Biochemist: The target is ribosomal RNA large subunit methyltransferase H from Oscillospiraceae.

Target sequence: MLSIELWCVGGLKESYWKAACTEYSKRLGAWANVTVHELREQPLPKDVSPLQIEMSLRAEGVRLLAALPKDACVTALCVEGREMDSGALAQTLDRRMTGGQSRFCYVIGGSHGLSAEVKARADEKFSLSRMTMPHMLARVFLLEQLYRAISILHGANYHK

Starting minibinder: MSSESSEDRKRRRKEDIEFYRFFIRNLKEMKKTASPEEREFIRSFIRDLERHLEELEREAAEES

Structure prediction before any mutation:
């Protein structure tokens, strides 16, 4: 059984984005077990120093690394990652599943991104867009891209 | 082949159309207050969703 886990720092505030995530998770549920994990993001004051940001990211990273399954394929969403559309994502998923992997974790950082340690753990680094993306859309957009990618995989298998 | 499959497909397509319309509407609202740089991404995302919605609407018209 294909397992898709989103590990997100921070929650969604707007009900309509929550509804969008719920709908995509439901549709993906036809093909995969979908789980969304939210970790609390520590609010930081406006005057926070770069050192305080780094310490906050490292603390988040420690919690993420402790919780992430050791046997999963971990993808970190970060700006320096390989930019992929839903077709390329489908090819990556197909390749890894053919290689025996069935548990995929996608890690989405908070306002200040992900720690270096989380990125070092990742098996893939992925950028969903070269454009600046509103943070609250990252989760929704990822789910949409995964839905399209898995739809492609099922379409390709159906028409072979 | 079962006629239930045809009716299930039509219902699912109708639900998908309603979902994409809802999603696009909310993205357009978000775009109004987004930074210029974020607005570019949102515009691109709306465009992609609109292309998918048009395909679903065309398929629905072909089945009616």
């Amino acid at each position: 059984m294909l397992s898709i886990e989103l590990w997100c720092v921070g929650g969604l505030k707007e009900s309509y984005w929550k509804a969008a995530c719920t709908e995509y998770s439901k549709r993906l549920g036809a093909w995969a077990n979908v789980t969304v994990h939210e970790l609390r993001e520590q609010p930081l004051p406006k005057d926070v120093s770069p050192l305080q940001i780094e310490m906050s990211l490292r603390a988040e990273g420690v919690r993420l690394l402790a919780a992430l399954p050791k046997d999963a394929c971990v993808t970190a969403l970060c700006v320096e990652g390989r930019e992929m559309d839903s077709g390329a994502l489908a090819q990556t998923l197909d390749r890894r599943m053919t290689g025996g992997q069935s548990r995929f974790c996608y890690v989405i950082g908070g306002s200040h991104g992900l720690s270096a340690e989380v990125k070092a753990r990742a098996d893939e680094k992925f950028s969903l867009s070269r454009m600046t993306m509103p943070h609250m859309l990252a989760r929704v957009f990822l789910l949409e891209q995964l839905y399209r990618a898995i739809s492609i995989l099922h379409g390709a298998n159906y028409h072979k | 082949m079962s006629s239930e499959s045809s009716e299930d497909r039509k219902r699912r397509r109708k639900e998908d159309i309603e979902f994409y319309r809802f999603f696009i509407r909310n993205l357009k609202e978000m775009k109004k207050t987004a930074s210029p740089e974020e607005r570019e991404f949102i515009r691109s995302f709306i465009r992609d969703l609109e292309r998918h919605l048009e395909e679903l609407e065309r398929e629905a018209a072909e089945e009616s």

Structural biologist: Every structure and effect we discuss is a computed prediction, with no binding measurements behind it.

Biochemist: The binder's Asn26, in helix 1, rests on the target's Tyr16, and its Glu38, in helix 2, on the target's Pro134. Is predicted binding gained or reduced with Asn26Leu/Glu38Phe?

Structural biologist: Reduced. The mutant has no reliable docked position, so its contacts can't be read, and either mutation could be responsible. The starting design remains the running best.

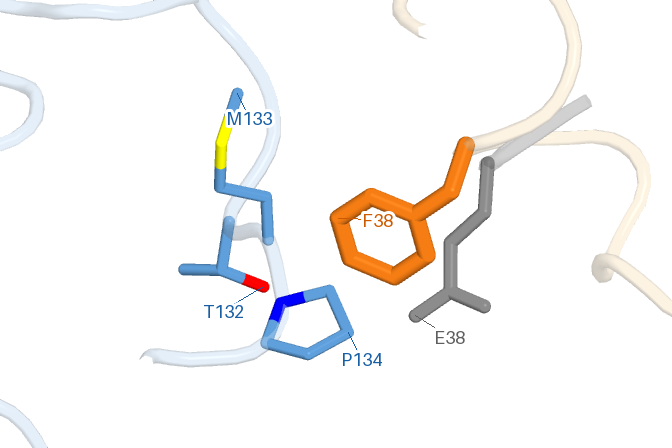
Glu38Phe beside the target's Thr132, Met133 and Pro134, with the old side chain gray, the new one orange and target residues blue. Only one of the repeated predictions is pictured each time, with dashes for its possible hydrogen bonds; the description keeps to bonds found in a majority of the models.

Biochemist: The binder's Phe41, in helix 2, lies against the target's Ser129, Met131, Met133, Pro134, Leu137 and Phe141. Would Phe41Met be expected to raise or lower binding?

Structural biologist: Lower it, most likely, and no dependable pose emerges. Methionine is hydrophobic, but probably too slender and flexible to fill this pocket between loop and helix as a ring does.

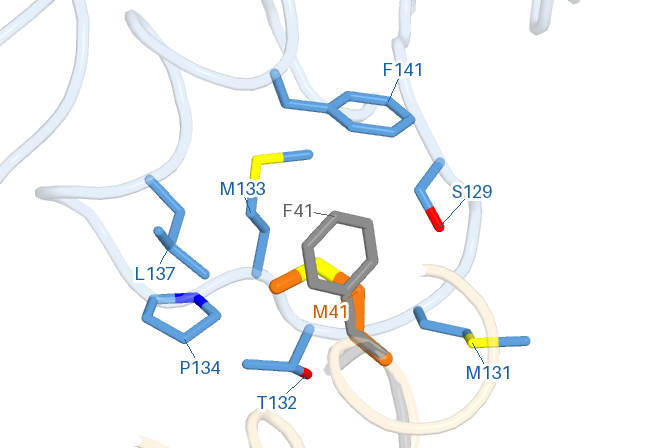
Phe41Met, overlaid on the earlier pose, with the target's Met131, Met133, Leu137 and Phe141.

Biochemist: In helix 1, the binder's Phe19 covers the target's Glu23 and Tyr24. Is the Phe19Val mutant predicted to bind more strongly?

Structural biologist: No, it appears to bind more weakly, and its placement is uncertain. Short, branched valine probably can't cover the same stretch of target helix.

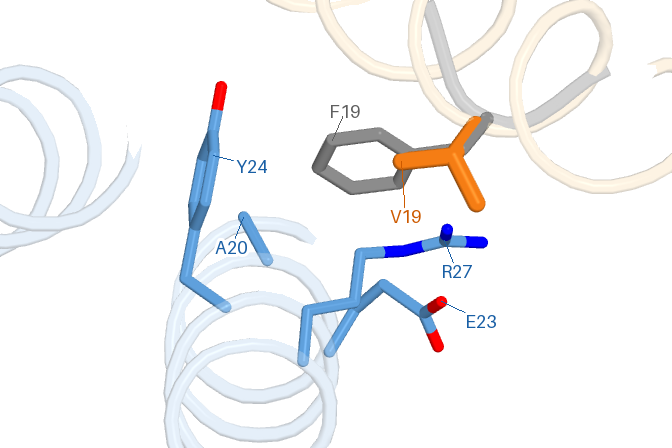
Phe19Val, overlaid on the earlier pose, with the target's Ala20, Glu23, Tyr24 and Arg27.

Biochemist: The binder's Phe23, also in helix 1, touches the target's Trp17, Tyr24 and Val140. True or false: Phe23Leu changes predicted binding very little.

Structural biologist: False; it improves greatly. Leu23 itself touches only Tyr24, and the binder's Met30 loses the target's Met136. However, the binder's Phe19 gains the target's Ala20, and its Phe45 gains Val140. A smaller hydrophobic side chain may let both helices seat better. This mutant becomes the running best.

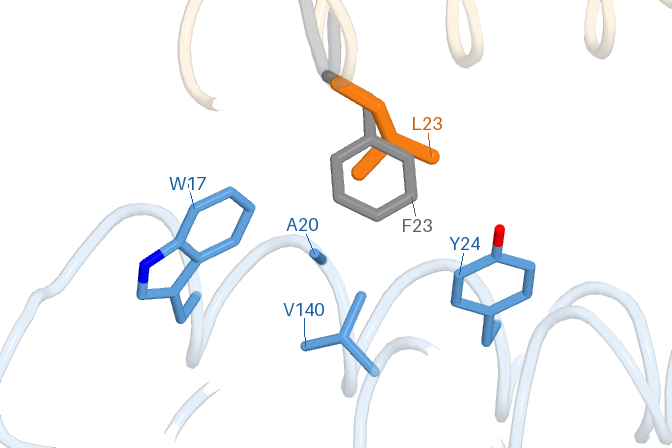
Phe23Leu with the target's Trp17, Ala20, Tyr24 and Val140.

Biochemist: With Leu23 in place, the binder's Glu38 still meets the target's Pro134. Is binding predicted to be gained or reduced with Glu38Gln?

Structural biologist: Reduced, sharply. Gln38 keeps that contact, and the binder's Ile42 gains the target's Leu137, but binder residues Asn26, Leu27 and Glu37 lose the target's Trp17, Leu137 and Thr132, respectively. The local contacts don't explain why such a conservative change costs so much.

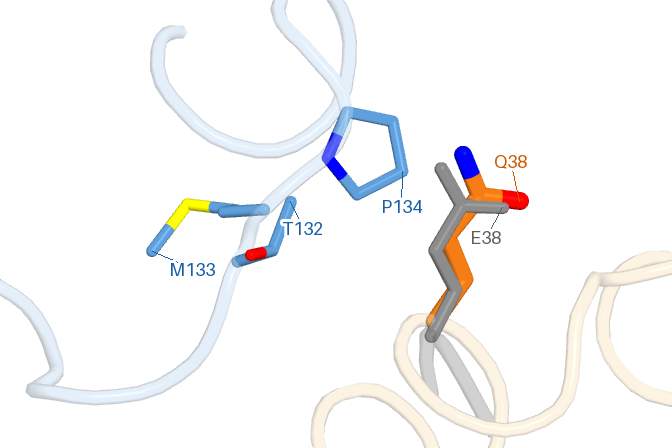
Glu38Gln with the target's Thr132, Met133 and Pro134.

Biochemist: The binder's Phe19 now spans the target's Ala20, Glu23, Tyr24 and Arg27. Relative to the running best, would Phe19Glu be expected to raise or lower binding?

Structural biologist: Lower it, most likely by a lot. The binder docks differently, with Glu19 against the target's Arg40 and Pro43, hydrogen-bonded to Gln42 through backbone and salt-bridged to Arg63. I infer that the original site depends on the ring, and these new polar contacts don't compensate.

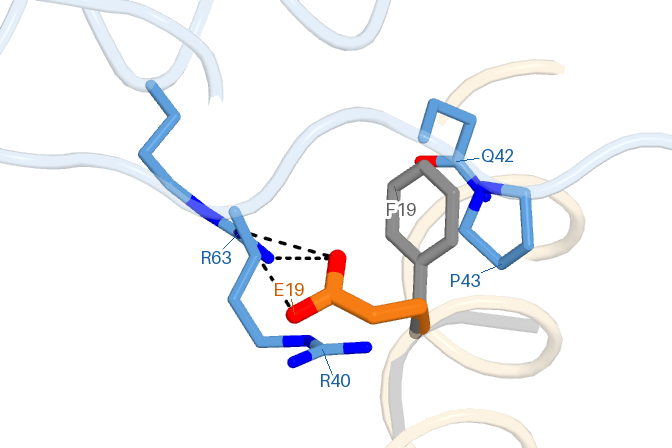
Phe19Glu, with the old binder overlaid on the new pose, near the target's Arg40, Gln42, Pro43 and Arg63.

Biochemist: The binder's Ser2, at the start of helix 1, has no lasting contact with the target. Is Ser2Gly predicted to bind more strongly?

Structural biologist: No, it appears comparable. Glycine makes no lasting contact either, and extra flexibility at the tip probably matters little. Ser2 stays.

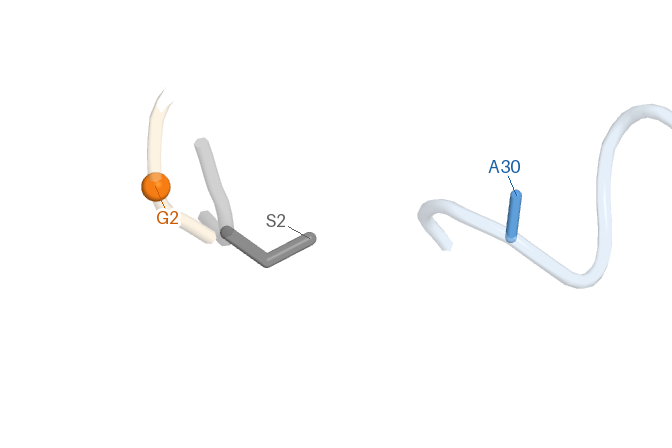
Ser2Gly with the target's Ala30.

Biochemist: Back to the binder's Glu38, on the target's Pro134. True or false: Glu38Ser changes predicted binding very little.

Structural biologist: False; it deteriorates badly, and the binder has no convincing pose. Serine has less reach and favors helices less, which might contribute, though that wouldn't account for the glutamine result.

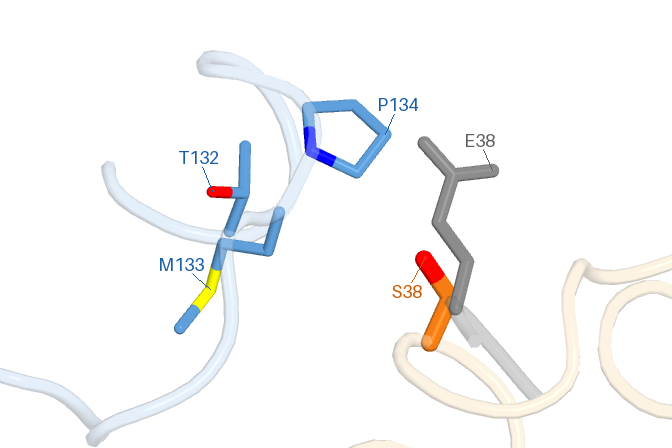
Glu38Ser with the target's Thr132, Met133 and Pro134.

Biochemist: The binder's Arg9, early in helix 1, leans on Tyr158 near the target's C-terminus. Is predicted binding gained or reduced with Arg9Lys?

Structural biologist: Neither; it's essentially unchanged. Lysine keeps the charge but has no persistent contact, suggesting that the touch on Tyr158 contributes little. Arg9 stays.

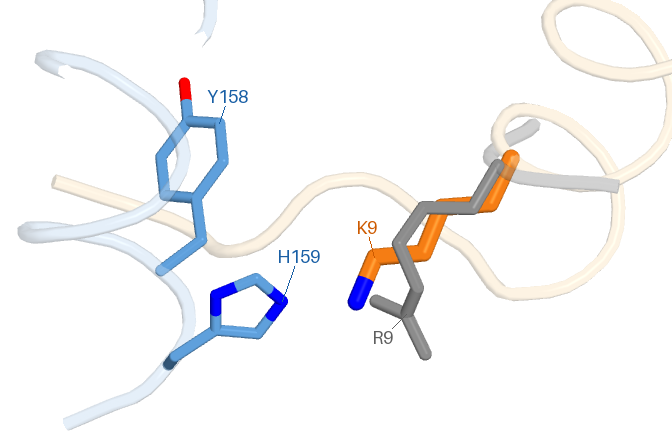
Arg9Lys with the target's Tyr158 and His159.

Biochemist: In the running best, the binder's Phe41 contacts the target's Ser129, Met131, Met133, Leu137 and Phe141. Should we expect Phe41Val to raise or lower binding?

Structural biologist: Lower it, most likely severely. Val41 reaches only the two methionines. The binder's Leu23 and Phe45 pick up the target's Val140 and Leu137, respectively, but its Leu27 and Met30 lose Leu137, and its Asn26 loses the target's Trp17. An underfilled pocket seems to disturb packing along both helices.

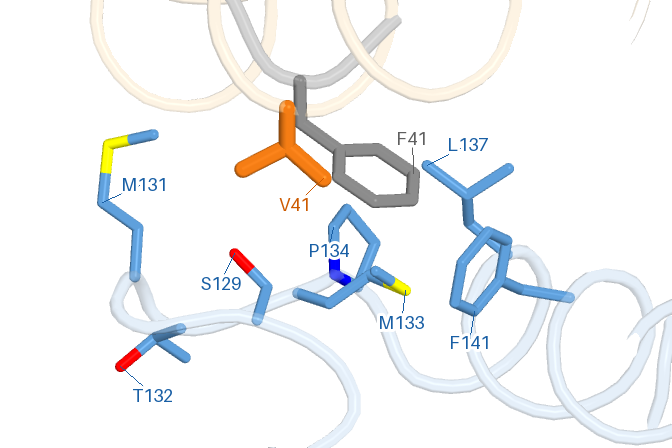
Phe41Val with the target's Ser129, Met131, Met133, Leu137 and Phe141.

Biochemist: The binder's Arg12, in helix 1, grazes the target's Tyr147, while its Phe19 covers the target's Ala20, Glu23, Tyr24 and Arg27. Is Arg12Tyr/Phe19Gln predicted to bind more strongly?

Structural biologist: No, it appears to bind far more weakly, with no trustworthy pose. Losing the ring at 19 would fit the earlier mutants, but the effect of Tyr12 can't be separated out.

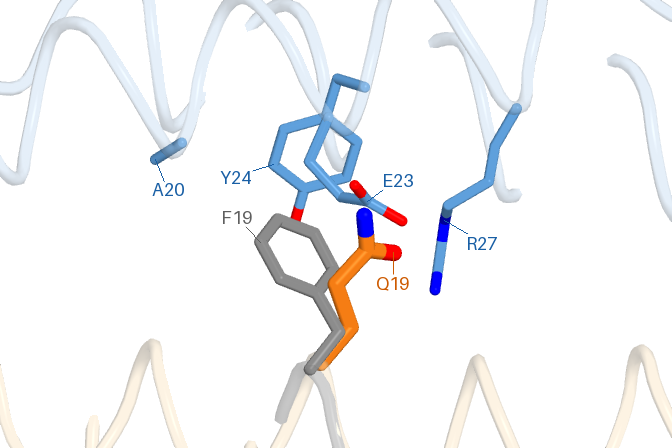
Phe19Gln, overlaid on the earlier pose, with the target's Ala20, Glu23, Tyr24 and Arg27.

Biochemist: Take the binder's Phe19, on the target helix around Tyr24, together with its Phe41, in the pocket by the target's Met133. True or false: Phe19Gln/Phe41Met changes predicted binding very little.

Structural biologist: False; it deteriorates greatly, and docking is again uncertain. Each helix probably loses an aromatic anchor, though I can't apportion the loss.

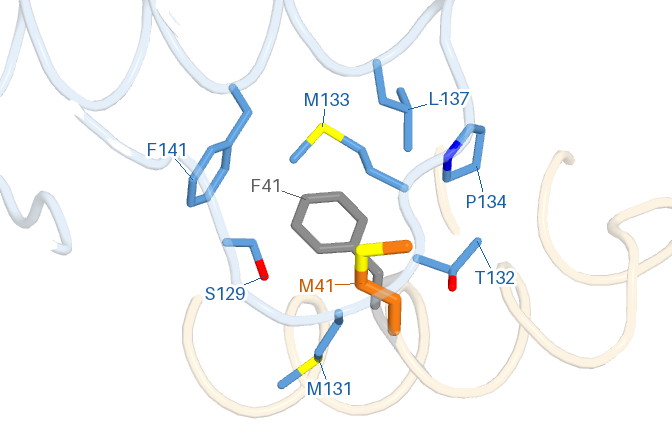
Phe41Met, overlaid on the earlier pose, with the target's Met131, Met133, Leu137 and Phe141.

Biochemist: The binder's Ile42, in helix 2, sits on the target's Pro134. Is predicted binding gained or reduced with Ile42Glu?

Structural biologist: Reduced, and heavily, with no clear pose. A carboxylate is probably costly to bury beside the target's nonpolar Pro134 and Leu137.

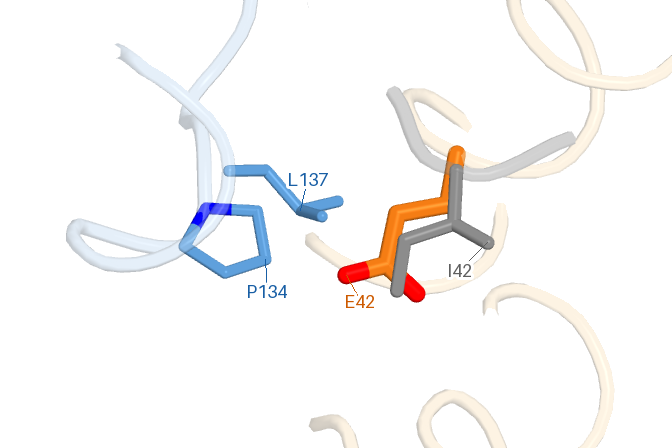
Ile42Glu, overlaid on the earlier pose, with the target's Pro134 and Leu137.

Biochemist: The binder's Phe22, in helix 1, touches the target's Tyr16 and Ala20, and its His52, in helix 2, the target's Arg148. Would Phe22Trp/His52Arg be expected to raise or lower binding?

Structural biologist: Raise it, most likely. Trp22 keeps both contacts and adds the target's Ala19. Arg52 only brushes Arg148, which now forms a salt bridge with the binder's Asp48, while the binder's Phe45 loses the target's Val140. The broader ring or the ion pair could help, but neither mutation is isolated. Both join Leu23 in the running best.

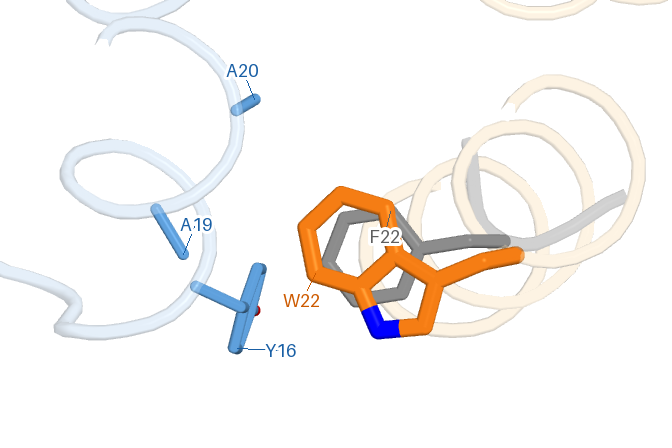
Phe22Trp with the target's Tyr16, Ala19 and Ala20.

Biochemist: So in helix 2 the binder's Asp48 pairs with the target's Arg148, and its Ile42 still meets the target's Pro134. Is Ile42Gly/Asp48Glu predicted to bind more strongly?

Structural biologist: No, it appears to bind more weakly. Gly42 has no stable contact, and the binder's Met30 also loses Pro134. Glu48 trades the salt bridge for a hydrogen bond to the target's Gln145 and lies near the target's like-charged Glu144. The binder's N-terminus gains contacts with the target's Ala30, Trp31 and Tyr158, but lost packing, repulsion or both may outweigh them.

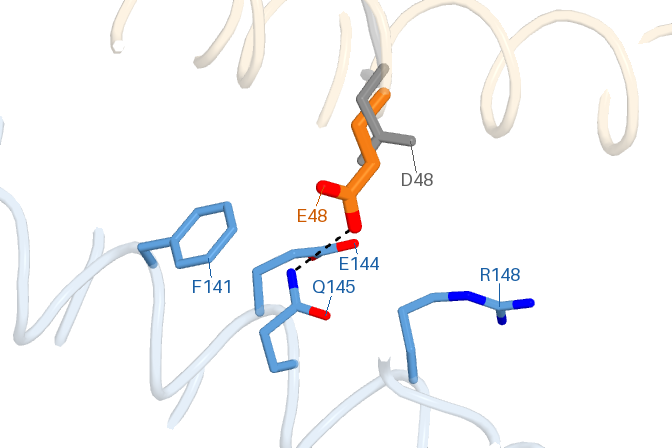
Asp48Glu with the target's Phe141, Glu144, Gln145 and Arg148.

Biochemist: The binder's Leu27, in helix 1, contacts the target's Trp17 and Leu137, and its Phe45, in helix 2, the target's Phe141 and Glu144. True or false: Leu27Trp/Phe45Met changes predicted binding very little.

Structural biologist: False; it falls steeply. Both new residues keep the same partners, but the binder's Phe41 loses the target's Leu137, and its Ile42 loses the target's Pro134. Tryptophan might crowd the interface, or methionine might support it less well; either could displace the neighbors.

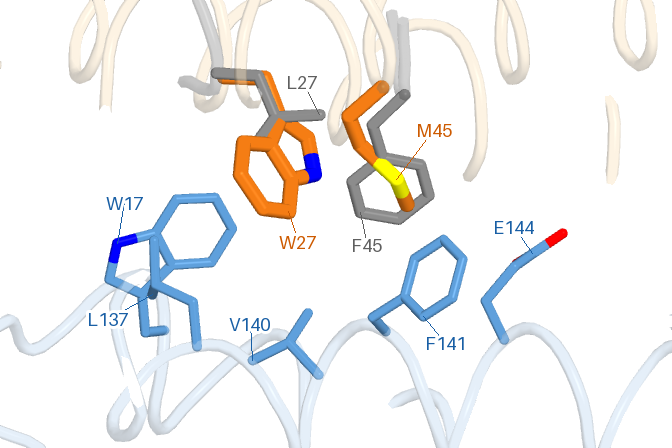
Leu27Trp/Phe45Met with the target's Trp17, Leu137, Val140, Phe141 and Glu144.

Biochemist: The binder's Asn26 now touches the target's Tyr16 and Trp17, and its Phe41 fills the pocket running from the target's Ser129 to Phe141. Is predicted binding gained or reduced with Asn26Leu/Phe41Tyr?

Structural biologist: Reduced, by a wide margin. Tyr41 hydrogen-bonds to the target's Ser129 and the backbone of Met131 and Thr132, but loses Phe141, and Leu26 loses Trp17. Elsewhere contacts reshuffle: the binder's Arg12 gains a hydrogen bond to the target's Tyr147, for instance, while its Trp22 and Leu27 lose the target's Tyr16 and Leu137. Perhaps the hydroxyl draws the ring toward the loop, though Leu26 could equally be responsible.

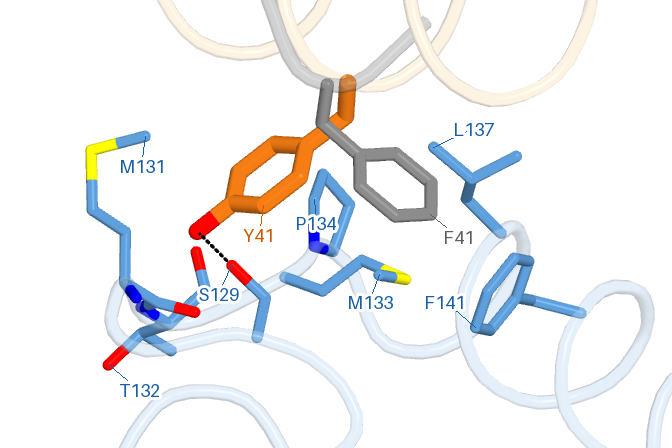
Phe41Tyr with the target's Ser129, Met131, Thr132 and Phe141.

Biochemist: The binder's Glu38 rests on the target's Pro134, and its Asp48 bridges to the target's Arg148. Would Glu38Gln/Asp48Leu be expected to raise or lower binding?

Structural biologist: Neither; it would likely leave binding about unchanged. Gln38 keeps Pro134, and Leu48 gives up the salt bridge to lie against the target's Glu144. The binder's Phe45 regains the target's Val140, while its Arg52 sits near the like-charged Arg148. Glu38Gln alone was predicted to be very costly earlier, so either Leu48 compensates or the changed background matters. Neither mutation is kept.

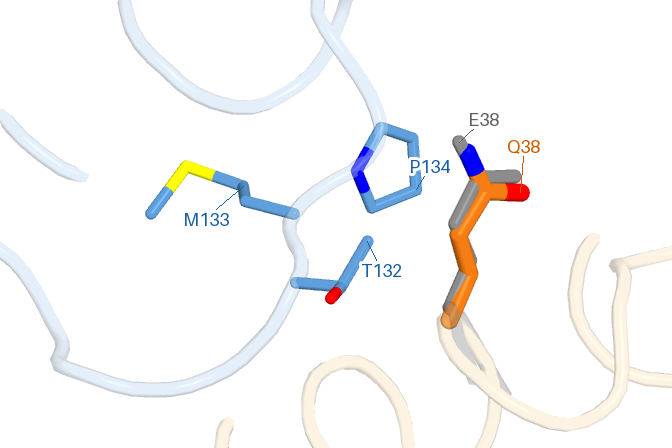
Glu38Gln with the target's Thr132, Met133 and Pro134.

Biochemist: Which design comes out best overall?

Structural biologist: The one carrying Phe22Trp/Phe23Leu/His52Arg. It has a confidently modelled interface and is predicted to bind far better than the start.

Final sequence: MSSESSEDRKRRRKEDIEFYRWLIRNLKEMKKTASPEEREFIRSFIRDLERRLEELEREAAEES

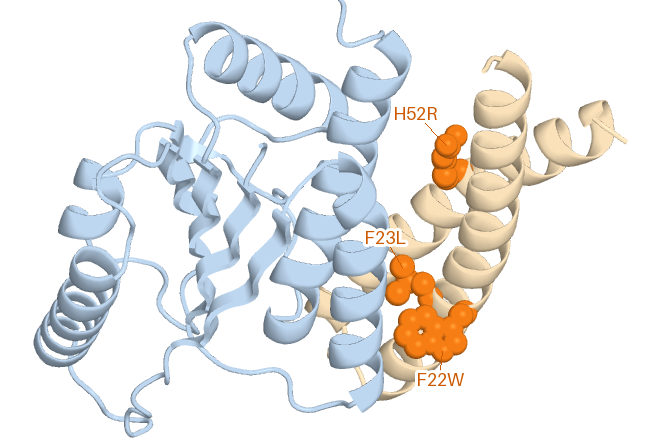
The final complex, with the target pale blue, the binder pale orange and the side chains of Phe22Trp/Phe23Leu/His52Arg as orange spheres.

Biochemist: What does this target want from a binder?

Structural biologist: The predictions favor two aromatic anchors: the binder's Phe19 on the target helix around Tyr24, and its Phe41 in the pocket lined by the target's Met131, Met133, Leu137 and Phe141. At binder position 23, leucine is clearly preferred to phenylalanine, and position 42 favors a nonpolar side chain against the target's Pro134.

With less certainty, because they changed only in pairs, the predictions favor the binder's Trp22, introduced alongside Arg52, and keeping its Asn26, Leu27 and Phe45. Glutamate is the safest choice at 38, for unclear reasons. The binder's Asp48 pairs with the target's Arg148, though that bridge appears dispensable in at least one combination, and binder positions 2 and 9 look tolerant.

The predictions argue against smaller or polar replacements for the anchors, a charge at 42, and trading close nonpolar packing for extra hydrogen bonds.